Stepwise editing of a minibinder against a FliG C-terminal domain protein

The target was a bacterial flagellar motor switch protein FliG C-terminal domain-containing protein.

Target sequence: MGSLDKTTESMILSSIDGIDPDVANEIRKLRFKFEDVQKIDDEGIRLILREVSSEDLLVALKTASDELKIKIFTNMSDRIANMLQEDLKLLGPTKISAVEKAQQKIVSICRHLEENGTIMIGQGEALV

Starting minibinder sequence: SEAHRERLEYLLGLLDFWERRFKRYSKEFIKMLKNGGEEDPEDIMEIGRNVLQIAALMPAAPEDIAEAMEEAAEEEAAEKKKKKQ

Computed backbone of the complex, before any changes:
């Protein structure tokens, strides 16, 4: 539900991208949110998942969109994805602050991996 | 004390969930090791990583605190034996 003005944001970033692509990319990195993880390519997702703790992933997915869940689950074996889906069904009430904290840990991992050149943030696909 | 009781019940629920999760992942890990060459090595390692991470997080239900302290002491002794060996 926090997707207001996504079209406007995209238009502004595209305009900046035409002027100075490096600045546009730095803005995209600073505005990177948990739901933007779904935009990372599959190889990047798999590398992120190796760094994320089991608890943080489970808790972060509690409020994740179906699109993000599908992106993550398709980058796991069916066995592991099924076990995690069962975990989500069995996980009881969870404080929103705990979910947000877990999500921020994952975002931090993504930024760290981007900073050391392991993954690409911004758009995980064509940049042109 | 009512706030403490509610927090205790919440923590006991979390511990029960994590204990059940530990058992599920441990059983799957052991089954995969018995299957050996049929299993993708990366799946084996990922499940094993989950088992270790879940085990590291398992302390702290108040009802289980005394037992957890005893188990932690036994676990620490076993780790010292492993490090010495």

All structures were modeled, and the effects on binding are estimates that have not been tested experimentally.

Step 1, F17W + W18M + Y25M + E42W, was predicted to be deleterious, and the starting design remained the reference. In that design, binder Phe17 lay against target Leu58, Asp87, Leu90 and Leu91, Trp18 touched target Glu55 and Leu58, and Tyr25 hydrogen-bonded to target Asp87. Binder Glu42 had no stable contact. The variant could not be placed reliably, but methionine cannot replace the tyrosine hydroxyl, which may have contributed.

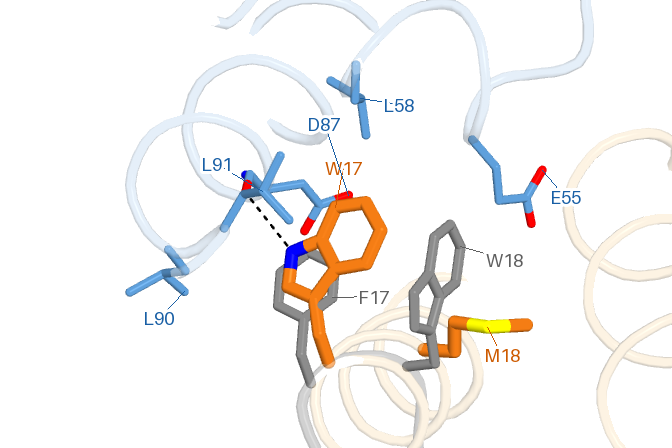
F17W and W18M near target Glu55, Leu58, Asp87, Leu90 and Leu91, with old side chains gray, new ones orange and target residues blue. Throughout, dashed lines are the polar contacts of just the one model drawn; the text follows the consensus of the predictions, so the two can differ.

In step 2, L14M + F17W came out far ahead in the prediction and became the reference. Binder Met14 reached target Leu91, whereas Leu14 had made no lasting contact. Trp17 kept the contacts of Phe17 and added a hydrogen bond to the target Asp87 backbone, which an indole NH can donate and a phenyl ring cannot. Elsewhere, binder Trp18 gained a hydrogen bond to target Glu55, Ile47 met target Met83, and Arg7 no longer sat near the like-charged target Lys95. Neither edit was tested alone.

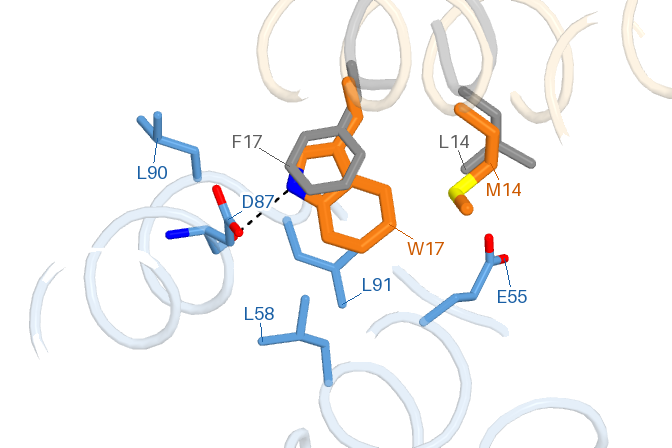
F17W and L14M with target Glu55, Leu58, Asp87, Leu90 and Leu91.

The predicted effect of step 3, R21H + R24H, was strongly negative. Both first-helix arginines of the binder had formed salt bridges with target Asp87, and Arg24 had also hydrogen-bonded to the target Met83 backbone. Histidine is shorter and mostly uncharged, so it probably sustained neither bridge. No dependable binding mode emerged.

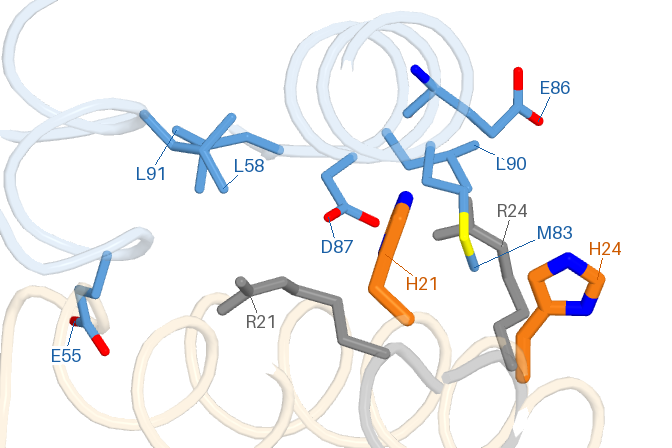
R21H and R24H on the reference pose, with target Met83, Glu86 and Asp87.

Step 4 combined W18N + R21H + E39Y and was predicted to be very harmful. The edits removed the charges pairing binder Arg21 with target Asp87 and binder loop residue Glu39 with target Arg79, and shrank the side chain facing target Glu55. Losing both salt bridges could explain why the binder's position became uncertain.

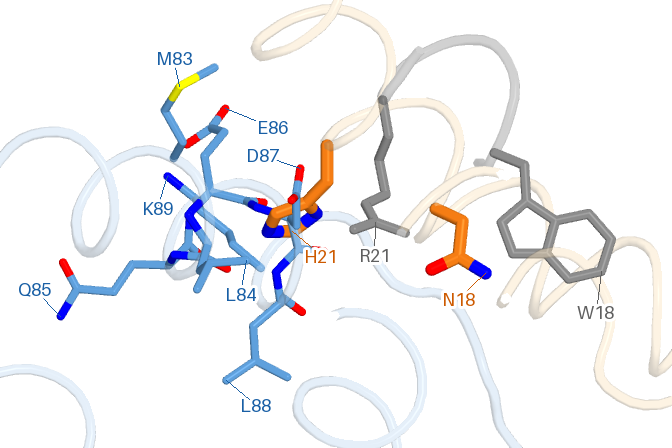
R21H and W18N on the reference pose, with target residues Met83 to Lys89.

Step 5, M14R + R21Y + E39Y, fell far behind in the prediction and gave no trustworthy complex. The same two salt bridges lost their binder partners. In addition, a charged arginine replaced binder Met14, a likely mismatch for the nonpolar target Leu91.

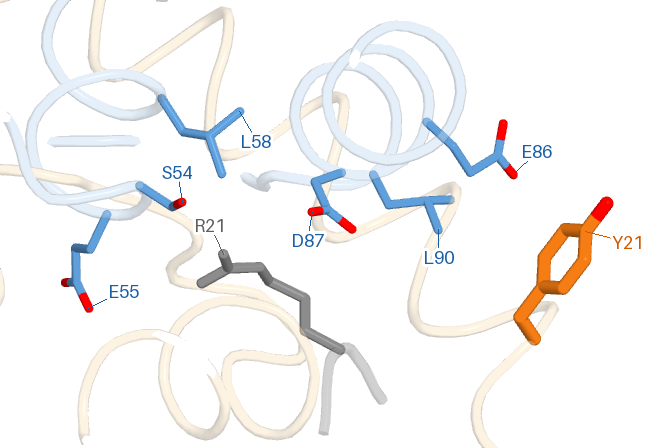
R21Y on the reference pose, with target Ser54, Leu58, Glu86 and Asp87.

In step 6, M14L + Y25K + M32D was predicted to destabilize the complex substantially. Binder Met14 had touched target Leu91, Tyr25 had covered target Met83 and Asp87, and Met32 had rested on target Arg79. Lysine and aspartate offered complementary charges, but perhaps not the same nonpolar surface. The model was too uncertain to show whether new pairs formed.

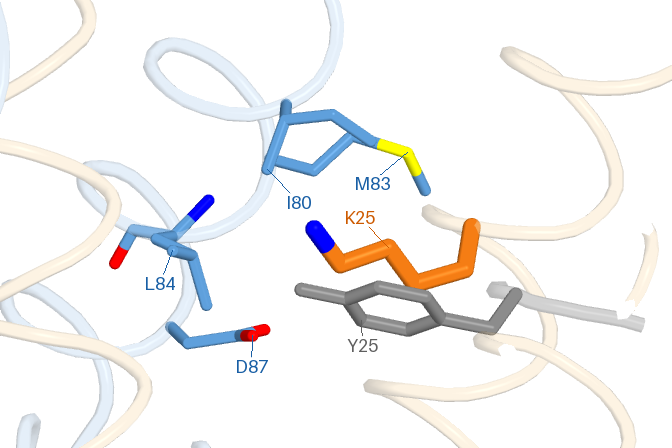
Y25K on the reference pose, with target Ile80, Met83, Leu84 and Asp87.

For step 7, M14L + Y25F + E28R, the predicted effect was sharply negative. Besides reverting binder position 14, the edits removed the Tyr25 hydroxyl that bonded to target Asp87 and reversed the charge of Glu28, a salt-bridge partner of target Arg79. Repulsion between arginines was a plausible cause, although the geometry was unresolved.

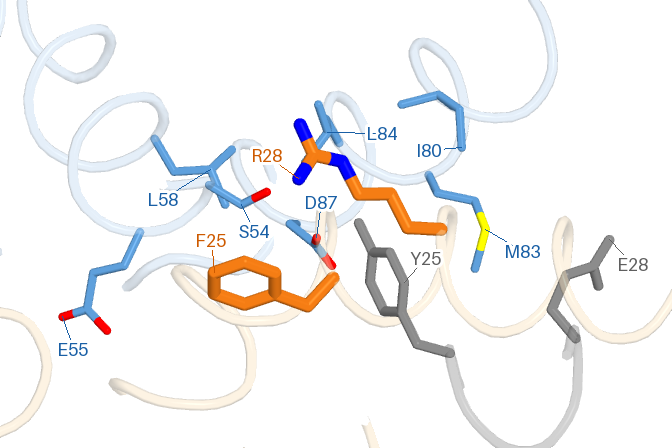
Y25F and E28R on the reference pose, with target Ile80, Met83, Leu84 and Asp87.

Step 8, R24K + I47A + Q53R, was predicted to be highly deleterious. Lysine kept the charge of binder Arg24 but lacked the branched guanidinium suited to engaging both target Asp87 and the Met83 backbone. On the binder's second helix, alanine removed most of the side chain touching target Ile80 and Met83, while Gln53 had only grazed target Ser53 and Ser54. The variant had no well-defined placement.

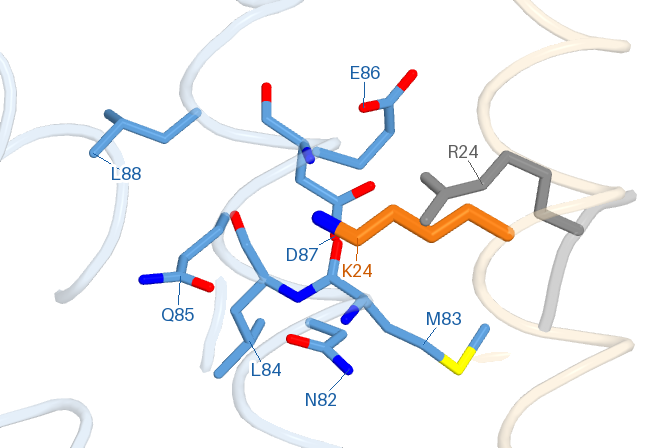
R24K on the reference pose, with target Met83, Glu86 and Asp87.

The prediction put step 9, W17K + D43E, far behind the reference, with no credible docking. Lysine replaced the binder ring that had covered target Leu58, Leu90 and Leu91, probably a poor exchange on so hydrophobic a patch. Binder Asp43 had hydrogen-bonded to target Ser77 and paired with Arg79, and a longer acid may have fitted that site less well.

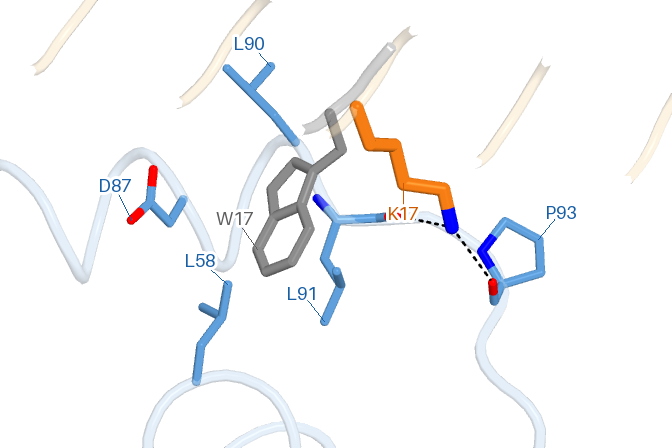
W17K with target Leu58, Asp87, Leu90, Leu91 and Pro93.

Step 10 introduced R21F + E46I + L57Y and was predicted to be markedly harmful. Binder Glu46 had lain against target Ile80, and Leu57 against target Glu55. Isoleucine might have suited the former site, but phenylalanine could not reproduce the salt bridge from binder Arg21 to target Asp87. With the interface undefined, the edits could not be separated.

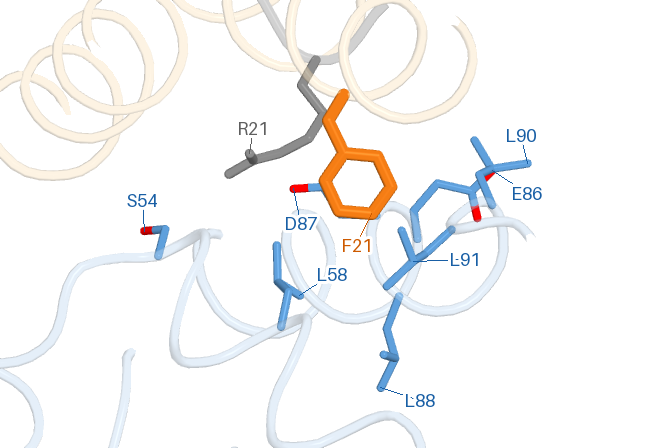
R21F on the reference pose, with target Ser54, Leu58, Asp87 and Leu90.

In step 11, E28D + D43Y was predicted to destabilize the complex greatly. Both binder acids had formed salt bridges with target Arg79. Aspartate shortened the reach at position 28, and tyrosine put a bulky neutral ring at position 43 beside target Ser77. Weaker pairing with Arg79 may account for the lack of a settled binding mode.

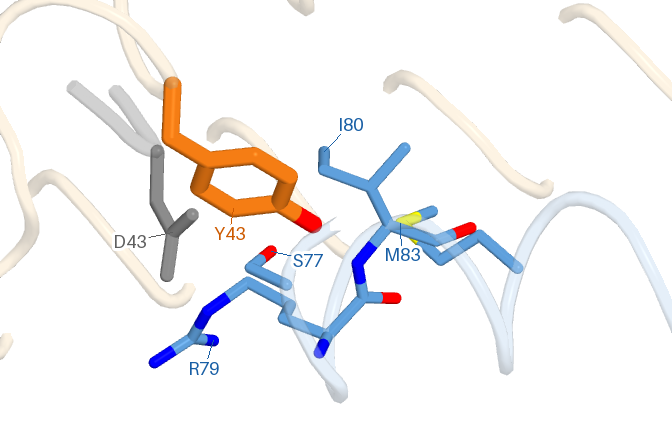
D43Y on the reference pose, with target Ser77, Arg79, Ile80 and Met83.

Step 12, Y10F + R21K + M32R + E46D, had a large negative predicted effect and could not be positioned with confidence. Three edits were conservative: at binder Tyr10, which skimmed target Pro93 to Lys95 and Ala98; at Arg21, facing target Asp87; and at Glu46, facing target Ile80. The other put a positive charge where binder Met32 had touched target Arg79, possibly causing repulsion.

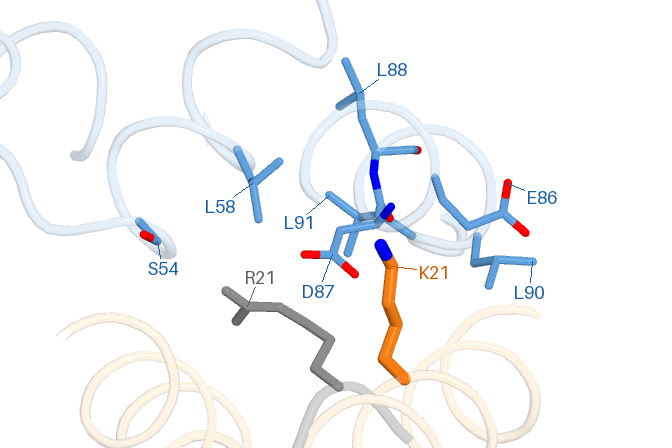
R21K on the reference pose, with target Ser54, Leu58, Asp87 and Leu90.

With W17K + R21M + E28V, step 13 trailed far behind in the prediction. The binder lost its aromatic cover for the target leucines and the charges that paired with target Asp87 and Arg79. Any of these losses might have left its orientation undetermined.

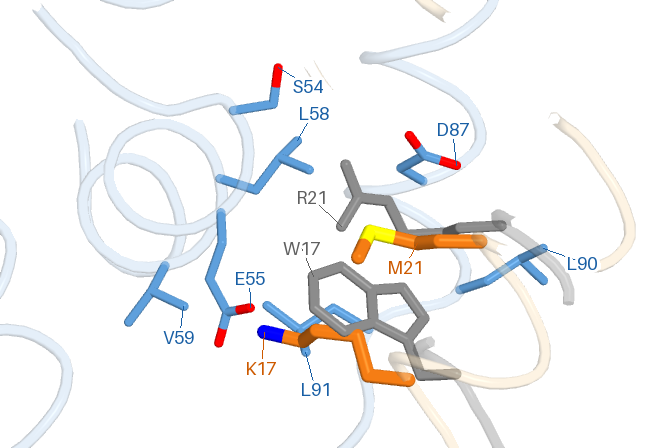
R21M and W17K on the reference pose, with target Leu58, Asp87, Leu90 and Leu91.

Step 14, Y10R + Y25H + E39L + N50K, was predicted to be severely deleterious. It brought a positive charge near target Lys95 and removed the binder Glu39 salt bridge to target Arg79. It also replaced binder Tyr25 and Asn50, which had hydrogen-bonded to target Asp87 and Ser54, respectively. No reliable structure was available to show which mattered most.

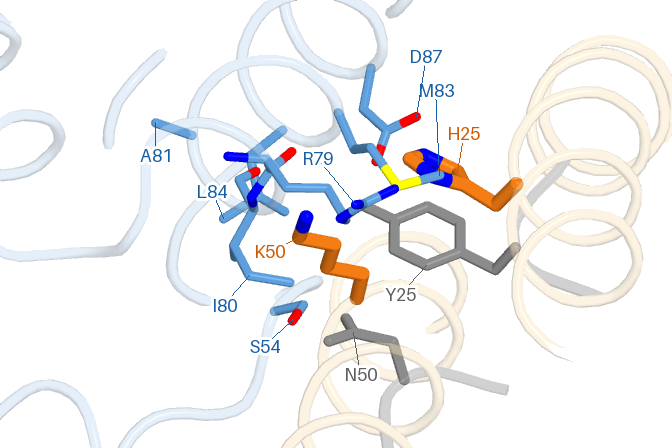
Y25H and N50K on the reference pose, with target Ser54, Met83 and Asp87.

Step 15, W18N + Q53E + P62R, was predicted to be beneficial and became the reference. Binder Glu53 hydrogen-bonded to target Ser54 and to the backbone of Ser54 and Glu55, where Gln53 had made only glancing contact. A carboxylate suits the free backbone NH groups at the start of a helix, which may explain the gain. Binder Asn18 kept a hydrogen bond to target Glu55 without the tryptophan's packing, suggesting that this edit had not been the main problem in step 4. Binder Arg21 gained a hydrogen bond to target Ser54, and position 62 had no steady contact before or after.

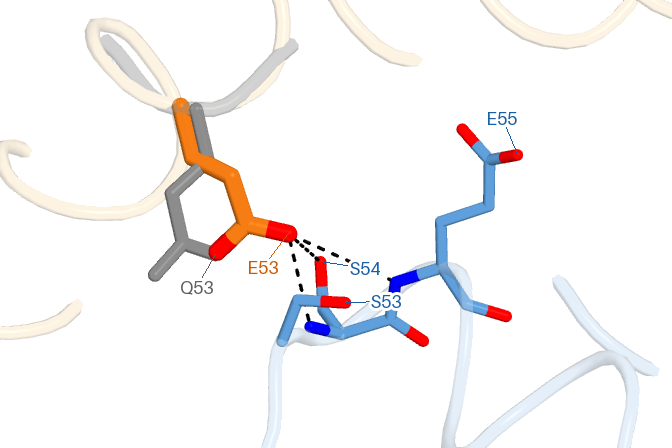
Q53E with target Ser53, Ser54 and Glu55.

In step 16, N50Q + P59G + D64N + K82A was predicted to be helpful and was carried forward as the reference. Binder Gln50 retained the hydrogen bond of Asn50 to target Ser54, and the other edited positions made no persistent target contact. Elsewhere, binder Glu6 gained a salt bridge to target Lys95, Met14 reached target Glu55, and Tyr10 settled onto target Ala98 while leaving Thr94. Binder Glu53 lost its packing on target Ser54 but kept its hydrogen bonds there. Contacts at the edited sites did not explain the improvement.

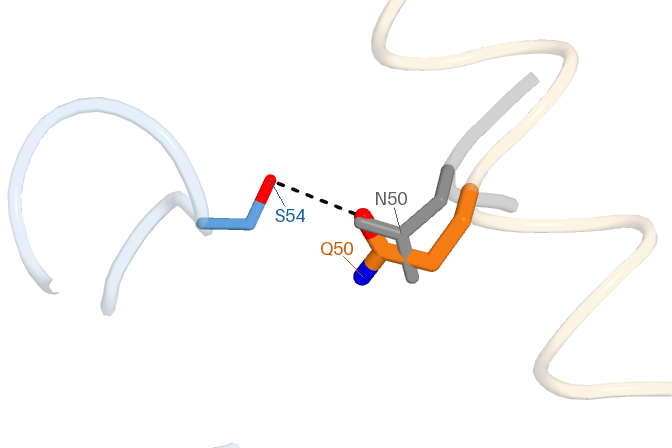
N50Q with target Ser54.

Step 17, W17F + R21W + D43E, came out well behind in the prediction, by a large margin and without a convincing complex. Phenylalanine could not keep the hydrogen bond from binder Trp17 to the target Asp87 backbone, and D43E lengthened the partner of target Ser77. Since the starting design had accommodated Phe17, replacing binder Arg21, which engaged target Asp87 and Ser54, was a likelier cause.

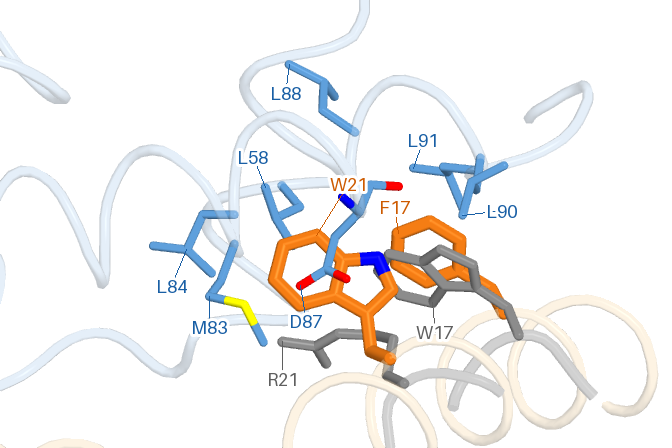
W17F and R21W on the reference pose, with target Leu58, Asp87, Leu90 and Leu91.

The best design was that of step 16, carrying L14M + F17W + W18N + N50Q + Q53E + P59G + P62R + D64N + K82A. It came out far ahead of the start in the prediction, with a confidently modeled interface.

Final sequence: SEAHRERLEYLLGMLDWNERRFKRYSKEFIKMLKNGGEEDPEDIMEIGRQVLEIAALMGAARENIAEAMEEAAEEEAAEKKAKKQ

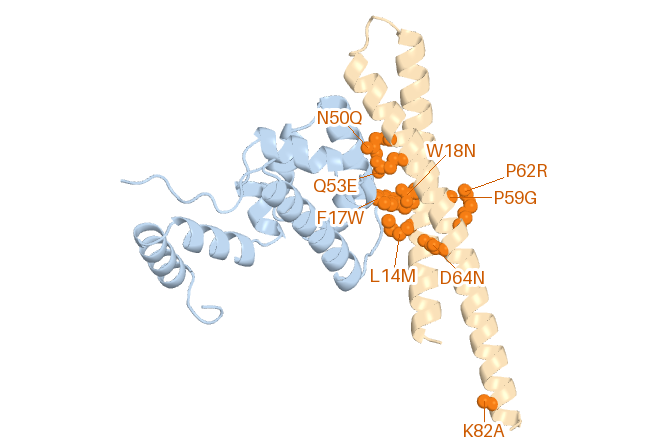
The final complex, with the target pale blue, the binder pale orange and side chains that differ from the start as orange spheres.

Overall, the predictions favored a binder with tryptophan at position 17 and methionine at 14 over the target's Leu58 and Leu91 patch, and with Arg21, Arg24 and Tyr25 around target Asp87. They favored acids at binder positions 28 and 39 facing target Arg79, aspartate at 43 beside target Ser77, and nonpolar bulk at 47 against target Ile80. Near target Ser54 and Glu55, hydrogen-bonding side chains at binder positions 18, 50 and 53 were preferred, with glutamate at 53. Although edits were always combined, the results argued against replacing binder Arg21, even with lysine, putting charge on the target's leucine patch, removing the Tyr25 hydroxyl, or placing positive residues opposite target Arg79.